Biochemist: The site on this CID domain-containing protein from flowering plants (Mesangiospermae) is a helical surface that mixes greasy side chains with charged and polar ones. How does a small binder cover the first kind without cutting the others off from water?

The target sequence is: MSTGFSAEIFVQKLAKLNIAQQSIETLSHWCIFHHRCCQEVVDIWNKDFHSAPQERKISLLYLANDIMQNSKKDGMRYIHEFLKVIAAALDDLFTNGDDFGRNVVKRLVRETYSCFYYLIL

The starting minibinder, 76 residues long, is: ERELIKAAFRENLFAQIIIAPDEEEFKKIIEEYKELLEELSGKKPEFDEEFFEKVEKEAEELFKELIKRRKEKKKQ

Structure prediction before any mutation:
Amino acid sequence: MSTGFSAEIFVQKLAKLNIAQQSIETLSHWCIFHHRCCQEVVDIWNKDFHSAPQERKISLLYLANDIMQNSKKDGMRYIHEFLKVIAAALDDLFTNGDDFGRNVVKRLVRETYSCFYYLIL
Amino acid sequence: ERELIKAAFRENLFAQIIIAPDEEEFKKIIEEYKELLEELSGKKPEFDEEFFEKVEKEAEELFKELIKRRKEKKKQ
């Protein structure tokens, strides 16, 4: 039984995303609630990322990080899907961004490693 | 789950390589992850030598491609 997920709704929510912590956390929670649709969520995220300007790419990366860190209690679905796309996204911002964008990537690389630390233990 | 853990190891290595400024840092990163693999293989048998050989080859290919793209960007 669908509980309100649709691609159009997610696209509309993504359009409102900004870097504010509350904006990231609110959309992250919504995505995690719809974890059964994780493949479609990540596919839409990825398409949006590669057409986005730098500020939006940064917001999208923080969203992906928050989803991966907080979805573990509901299983590894999002981690599995984001692992397919996250390296290419980081490469894009690092290669094409300015010094600010590159520094964001460096910071997120450390946080991405930490999200998998649980698996090592 | 075993495949997920191996994918996480690989993708964390790739993320570090993406931000490596030169071959010196690339080699340091490879050595650090080799040491991590040795620690993990004592705890988790899925981290064997065959796995790391494949991951290291993929990492070298990624780094070569990154360096090539960065050289082409500088020529502009």

Structural biologist: We can take it mutation by mutation. All structures and outcomes here come from prediction rather than measurement. The residues we cite from Met76 upward are the target's, and lower numbers are the binder's.

Biochemist: Begin with L4W plus L36S. Leu4, in the binder's first helix, rests on target Met76 and His80, while Leu36, in its second, has no stable target contact.

Structural biologist: The pair ranks far worse than the start, and the binder cannot be placed reliably. Tryptophan may crowd the interface, or serine may weaken the binder's fold, but their effects cannot be separated.

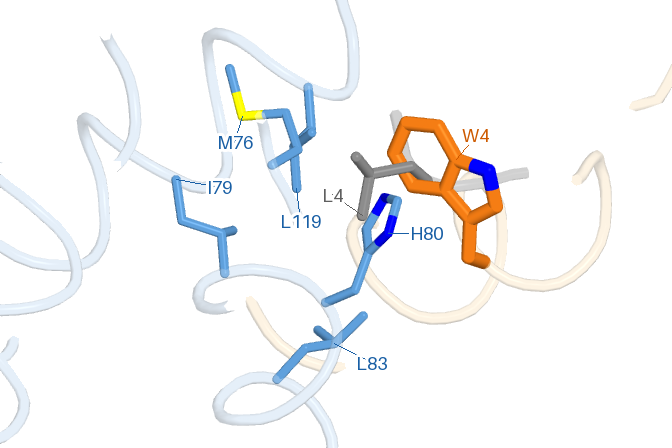
L4W beside target Met76 and His80, with the old side chain gray, the new one orange and target residues blue. These views use one predicted model apiece and draw its polar contacts as dashes; the text follows the consensus of the predictions, so the two can differ.

Biochemist: What about I19V? Ile19 lies against Phe94, Lys106 and Val109.

Structural biologist: It is predicted to be harmless, without being a gain, so the start remains the working design. Valine reaches the same partners, suggesting that isoleucine's extra carbon is dispensable.

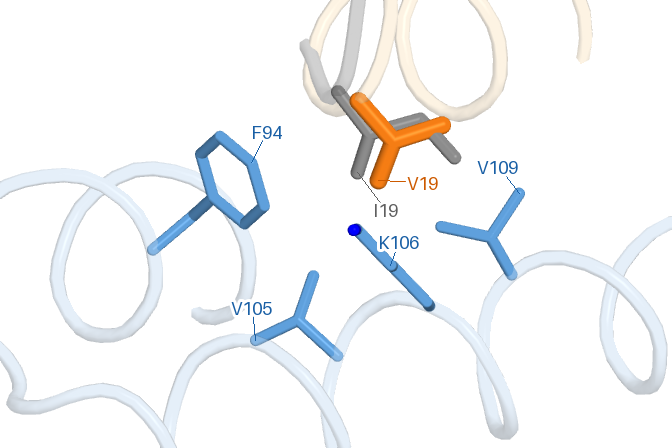
I19V with target Phe94, Lys106 and Val109.

Biochemist: And Q16L, where the glutamine only grazes Val109?

Structural biologist: Predicted affinity falls sharply in this design, and no convincing complex emerges. Such a faint original contact does not explain the drop.

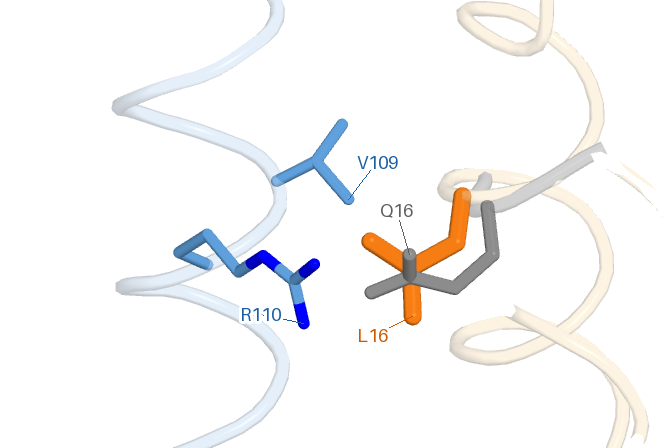
Q16L near target Val109 and Arg110.

Biochemist: Does I19R suit the patch of Phe94, Lys106 and Val109 that isoleucine covers?

Structural biologist: It is far inferior by the score, with no dependable binding arrangement. A long, positive side chain probably fits poorly on nonpolar surface beside a lysine.

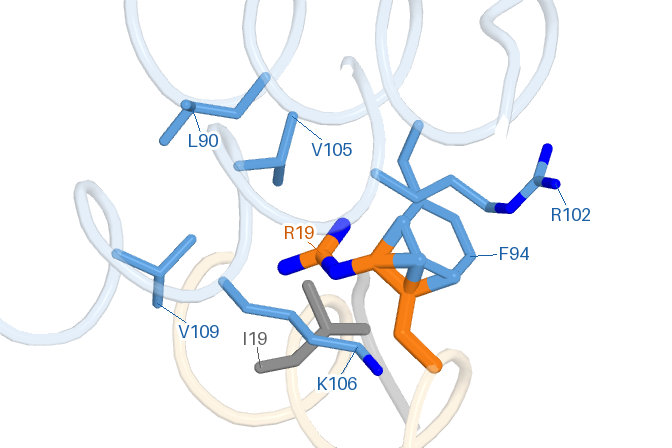
I19R among target Phe94, Arg102, Lys106 and Val109.

Biochemist: Ala15, a helical turn earlier, touches Val109. What does A15L do?

Structural biologist: That design ranks better and becomes the working design. Leucine contacts Ala87, Thr112 and Phe116 as well as Val109, apparently filling space that alanine leaves empty. Binder Phe9 and Phe47 also pick up Ile120.

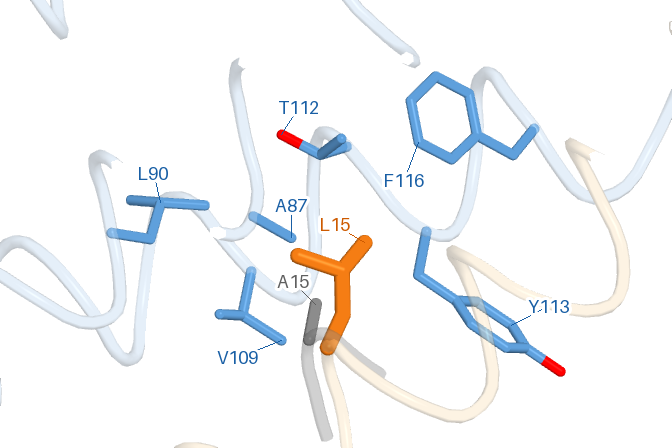
A15L with target Ala87, Val109, Thr112 and Phe116.

Biochemist: In the second helix, Leu40 leans on Ile120. How does L40I fare?

Structural biologist: It is predicted to be very harmful, leaving the binder's position uncertain. The two residues are isomers, so shape is the likely cause: isoleucine branches nearer the backbone, which alters packing and suits a helix less well.

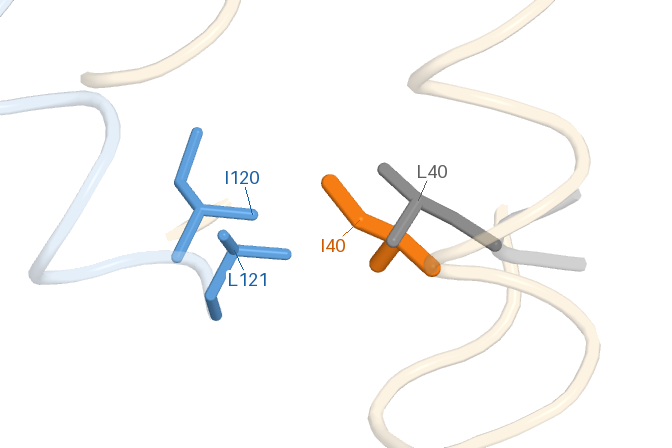
L40I beside target Ile120 and Leu121.

Biochemist: Suppose L15N and I19V come together. Leu15 meets Ala87, Val109, Thr112 and Phe116, and Ile19 meets Phe94, Lys106 and Val109.

Structural biologist: The design ranks far worse and yields no trustworthy complex. Since I19V alone is tolerated in the starting design, suspicion falls on placing a polar amide in a largely nonpolar hollow, though L15N is not tested alone.

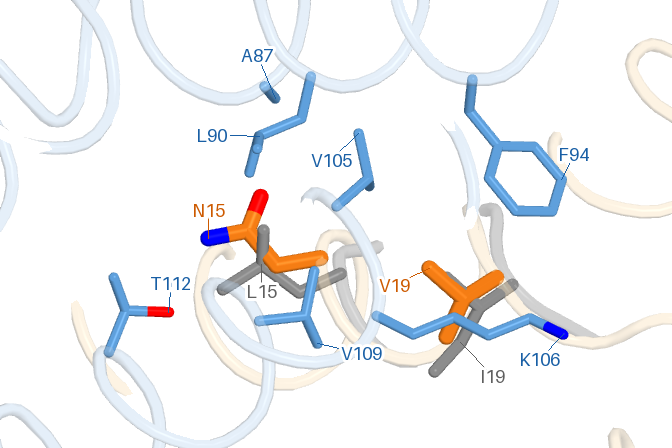
L15N and I19V with target Ala87, Phe94, Val109 and Thr112.

Biochemist: What of N12Y? Asn12 hydrogen-bonds to the backbone of Tyr113 and sits against that residue and Phe116.

Structural biologist: Predicted affinity falls. Tyrosine still touches both aromatic residues but loses the backbone bond, which probably matters more than added bulk. A new hydrogen bond from binder Arg70 to Thr95 does not make up the difference.

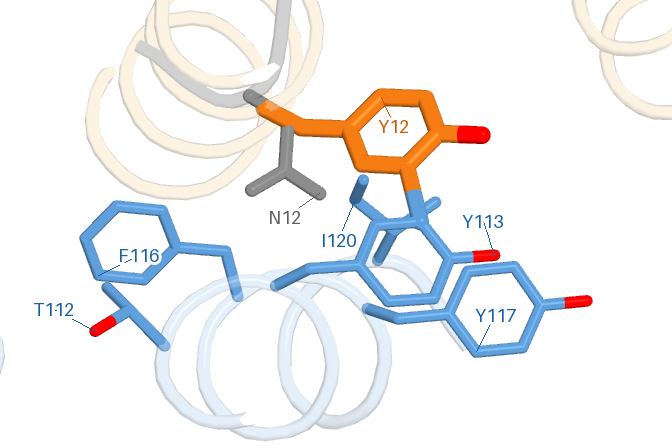
N12Y beside target Tyr113 and Phe116.

Biochemist: Phe9 now contacts Ile120. What happens with F9L?

Structural biologist: The ranking hardly moves, and Phe9 stays. Leucine also reaches Ile120, so the aromatic ring seems unnecessary, although binder Phe47 loses its own contact there.

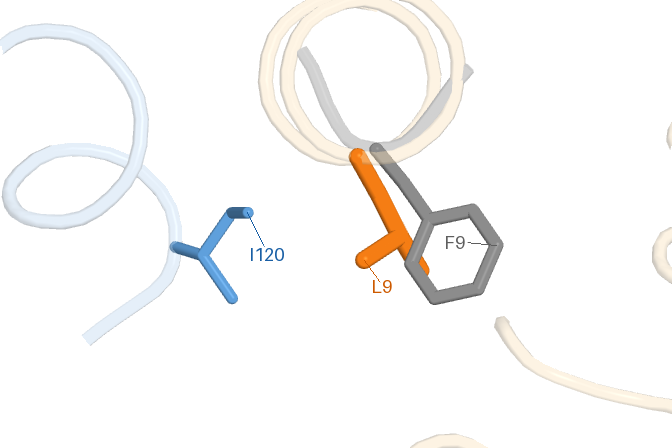
F9L next to target Ile120.

Biochemist: Its neighbor Ala8 touches Leu119. How about A8K?

Structural biologist: By the score it is much inferior, and the binder finds no clear placement. Lysine would presumably bury a charge among Leu83, Phe116, Leu119 and Ile120, with nothing to balance it.

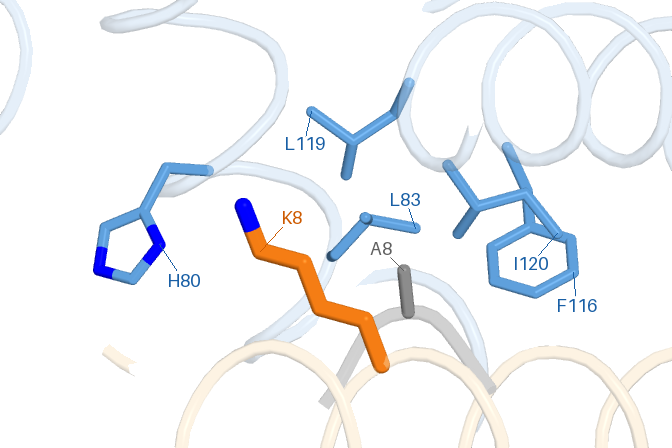
A8K with target His80, Leu83, Phe116 and Leu119.

Biochemist: And A8L, replacing that same alanine against Leu119?

Structural biologist: This mutation is predicted to be helpful and joins A15L in the working design. Leu8 spans Leu83, Phe116, Leu119 and Ile120. Covering that cluster with an uncharged side chain likely outweighs the loss of Leu40's contact with Ile120.

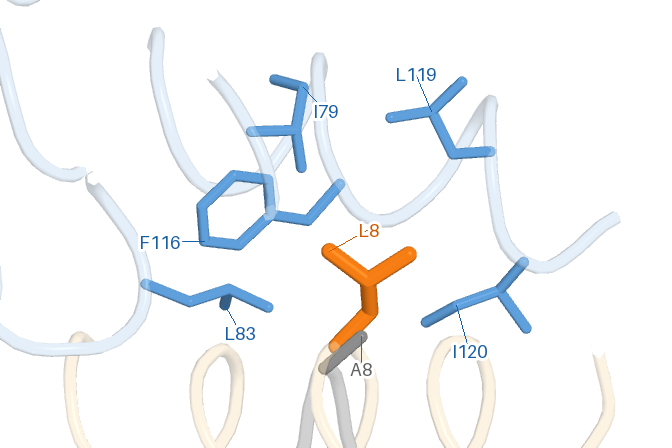
A8L with target Leu83, Phe116, Leu119 and Ile120.

Biochemist: Ala7 just brushes Leu83. What does A7E change?

Structural biologist: Predicted affinity is about level, so alanine is retained. Glutamate only skims His80 and Leu83, and at this edge its charge can probably stay in water.

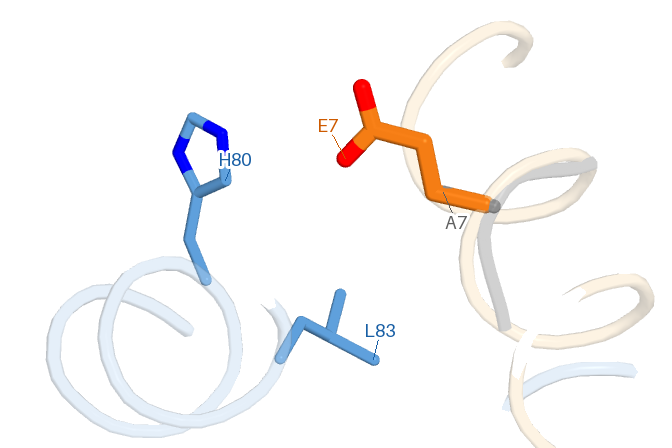
A7E near target His80 and Leu83.

Biochemist: Tyr33, in the second helix, has no consistent partner on the target. What about Y33Q?

Structural biologist: The design is superior by the score, and Gln33 is carried forward. It hydrogen-bonds to Tyr113, a plausible source of the gain, even though Leu15 slips away from Val109.

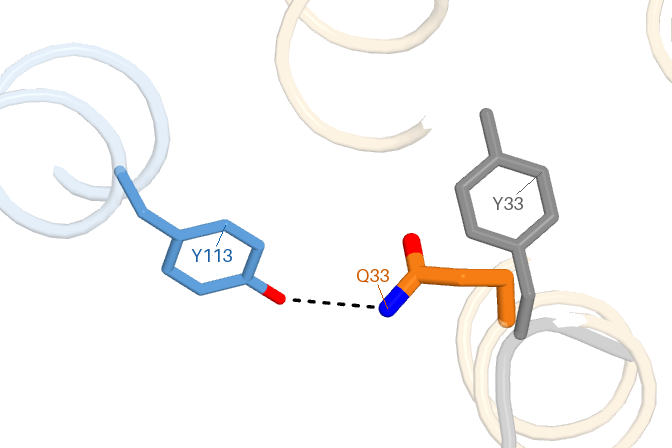
Y33Q beside target Tyr113.

Biochemist: How does I19W do in place of the isoleucine on Phe94, Lys106 and Val109?

Structural biologist: It ranks far worse, with no reliable docking. Tryptophan is hydrophobic, but its double ring is probably too large for a spot that accepts isoleucine or valine.

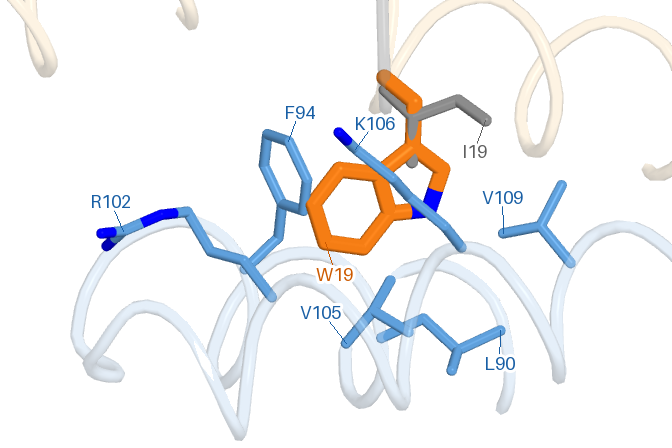
I19W laid onto the earlier design's pose, with target Phe94, Lys106 and Val109.

Biochemist: Take Q16L together with E32K. Gln16 now rests on Tyr113, and Glu32, in the second helix, makes no lasting target contact.

Structural biologist: Predicted affinity rises, and both enter the working design. Leu16 lies on Tyr113, while Lys32 has no regular partner. Gln33 adds packing against Tyr113, Ile18 meets Leu90, and Leu40 regains Ile120. Q16L alone is predicted to be very harmful in the starting design, so its effect seems to depend on context, whether the intervening mutations or Lys32. Neither member of the pair can take sole credit.

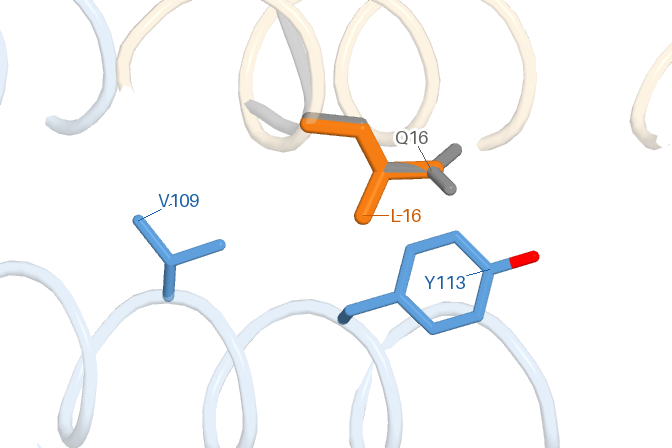
Q16L near target Val109 and Tyr113.

Biochemist: What does I19V do in this background, with Ile19 still on Phe94, Lys106 and Val109?

Structural biologist: Again it ranks about the same, and isoleucine stays. Valine preserves those contacts, which likely explains the tolerance. In the third helix, Arg70 loses its bonds to Asp91 and Thr95, while Arg69 gains one to Thr95.

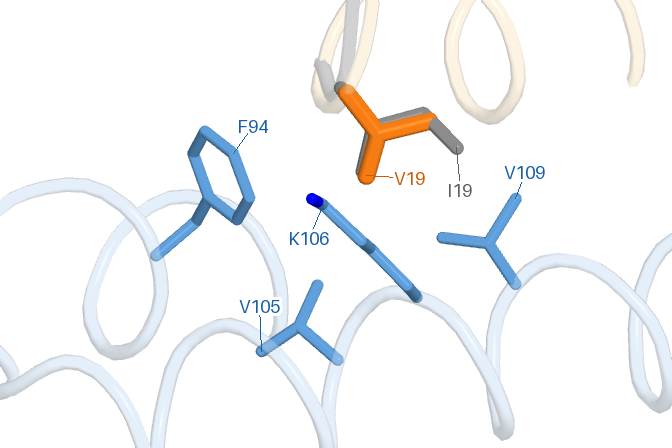
I19V with target Phe94, Val105, Lys106 and Val109.

Biochemist: Phe47 reaches Ile120 from a binder loop. How does F47M compare?

Structural biologist: It is predicted to be harmless but is not adopted. Methionine makes no persistent target contact, so touching Ile120 from here appears optional.

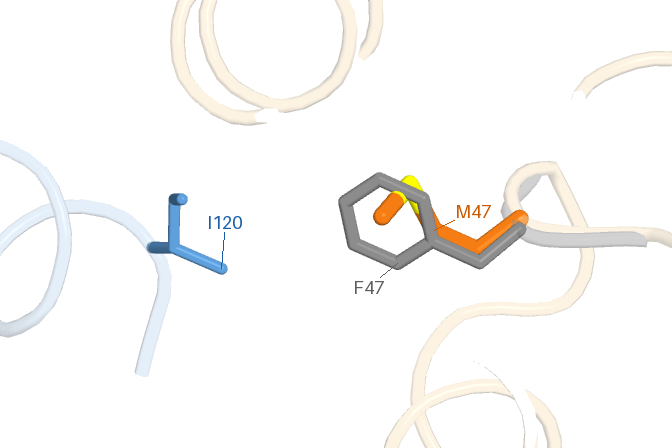
F47M near target Ile120.

Biochemist: And F47Q, for the same phenylalanine on Ile120?

Structural biologist: That ranks worse. Glutamine also lacks a stable contact, and binder Lys44 loses its hydrogen bond to the backbone of Ile120. Given that methionine is tolerated, a nonpolar residue may serve mainly to hold the loop in shape.

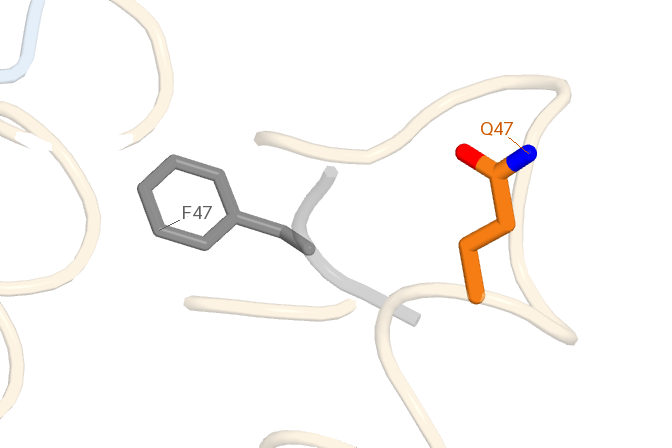
F47Q with the old binder laid onto the new pose and no target residue close enough to draw.

Biochemist: Leu15 currently touches Ala87, Thr112 and Phe116. What follows from L15F?

Structural biologist: Predicted affinity falls steeply, and the complex is no longer well defined. The hollow that accommodates leucine probably cannot take a rigid, wider ring.

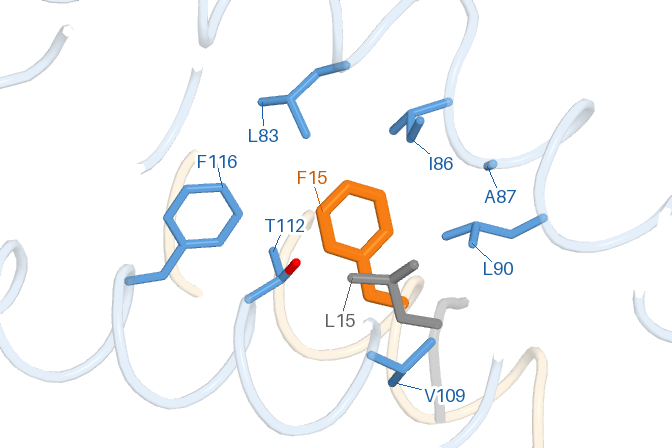
L15F among target Ala87, Leu90, Thr112 and Phe116.

Biochemist: Which design comes out best overall?

Structural biologist: The one carrying A8L, A15L, Q16L, E32K and Y33Q. It ranks far better than the start, and its interface is predicted with confidence.

Its sequence is: ERELIKALFRENLFLLIIIAPDEEEFKKIIEKQKELLEELSGKKPEFDEEFFEKVEKEAEELFKELIKRRKEKKKQ

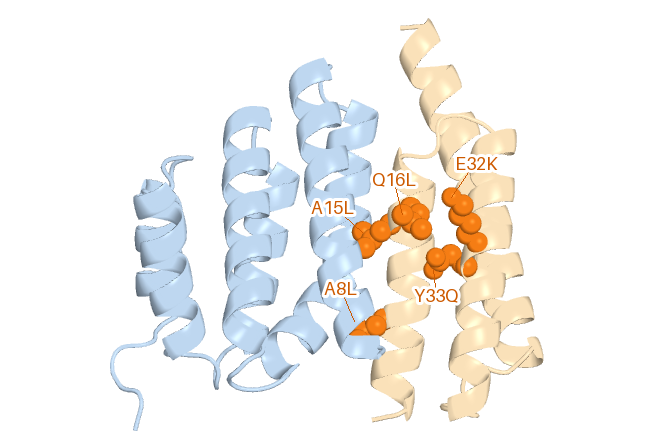
The final complex, with the target pale blue, the binder pale orange and side chains that differ from the start as orange spheres.

Biochemist: So what does this target want from a binder?

Structural biologist: The predictions favor a helix presenting medium-sized aliphatic side chains. Leu8 covers the cluster of Leu83, Phe116, Leu119 and Ile120, and Leu15 fits between Ala87, Thr112 and Phe116. Ile18 and Ile19 meet the surface around Phe94, with valine an acceptable substitute at 19.

Around target Tyr113, they favor amides that can hydrogen-bond, Asn12 and Gln33, with Leu16 alongside only in a suitable background. At the Ile120 end, they favor leucine at binder position 40 and nonpolar residues at 9 and 47. Arg69 and Arg70 form modelled salt bridges with Asp91, although no mutation tests their worth.

They disfavor positive charge at binder positions 8 and 19, aromatic bulk at 12, 15 and 19, isoleucine at 40, and a polar amide at 47 and probably at 15. Charge is tolerated at the rim, as at position 7, but on the nonpolar patches the predictions favor side chains that fill the available space without overfilling it.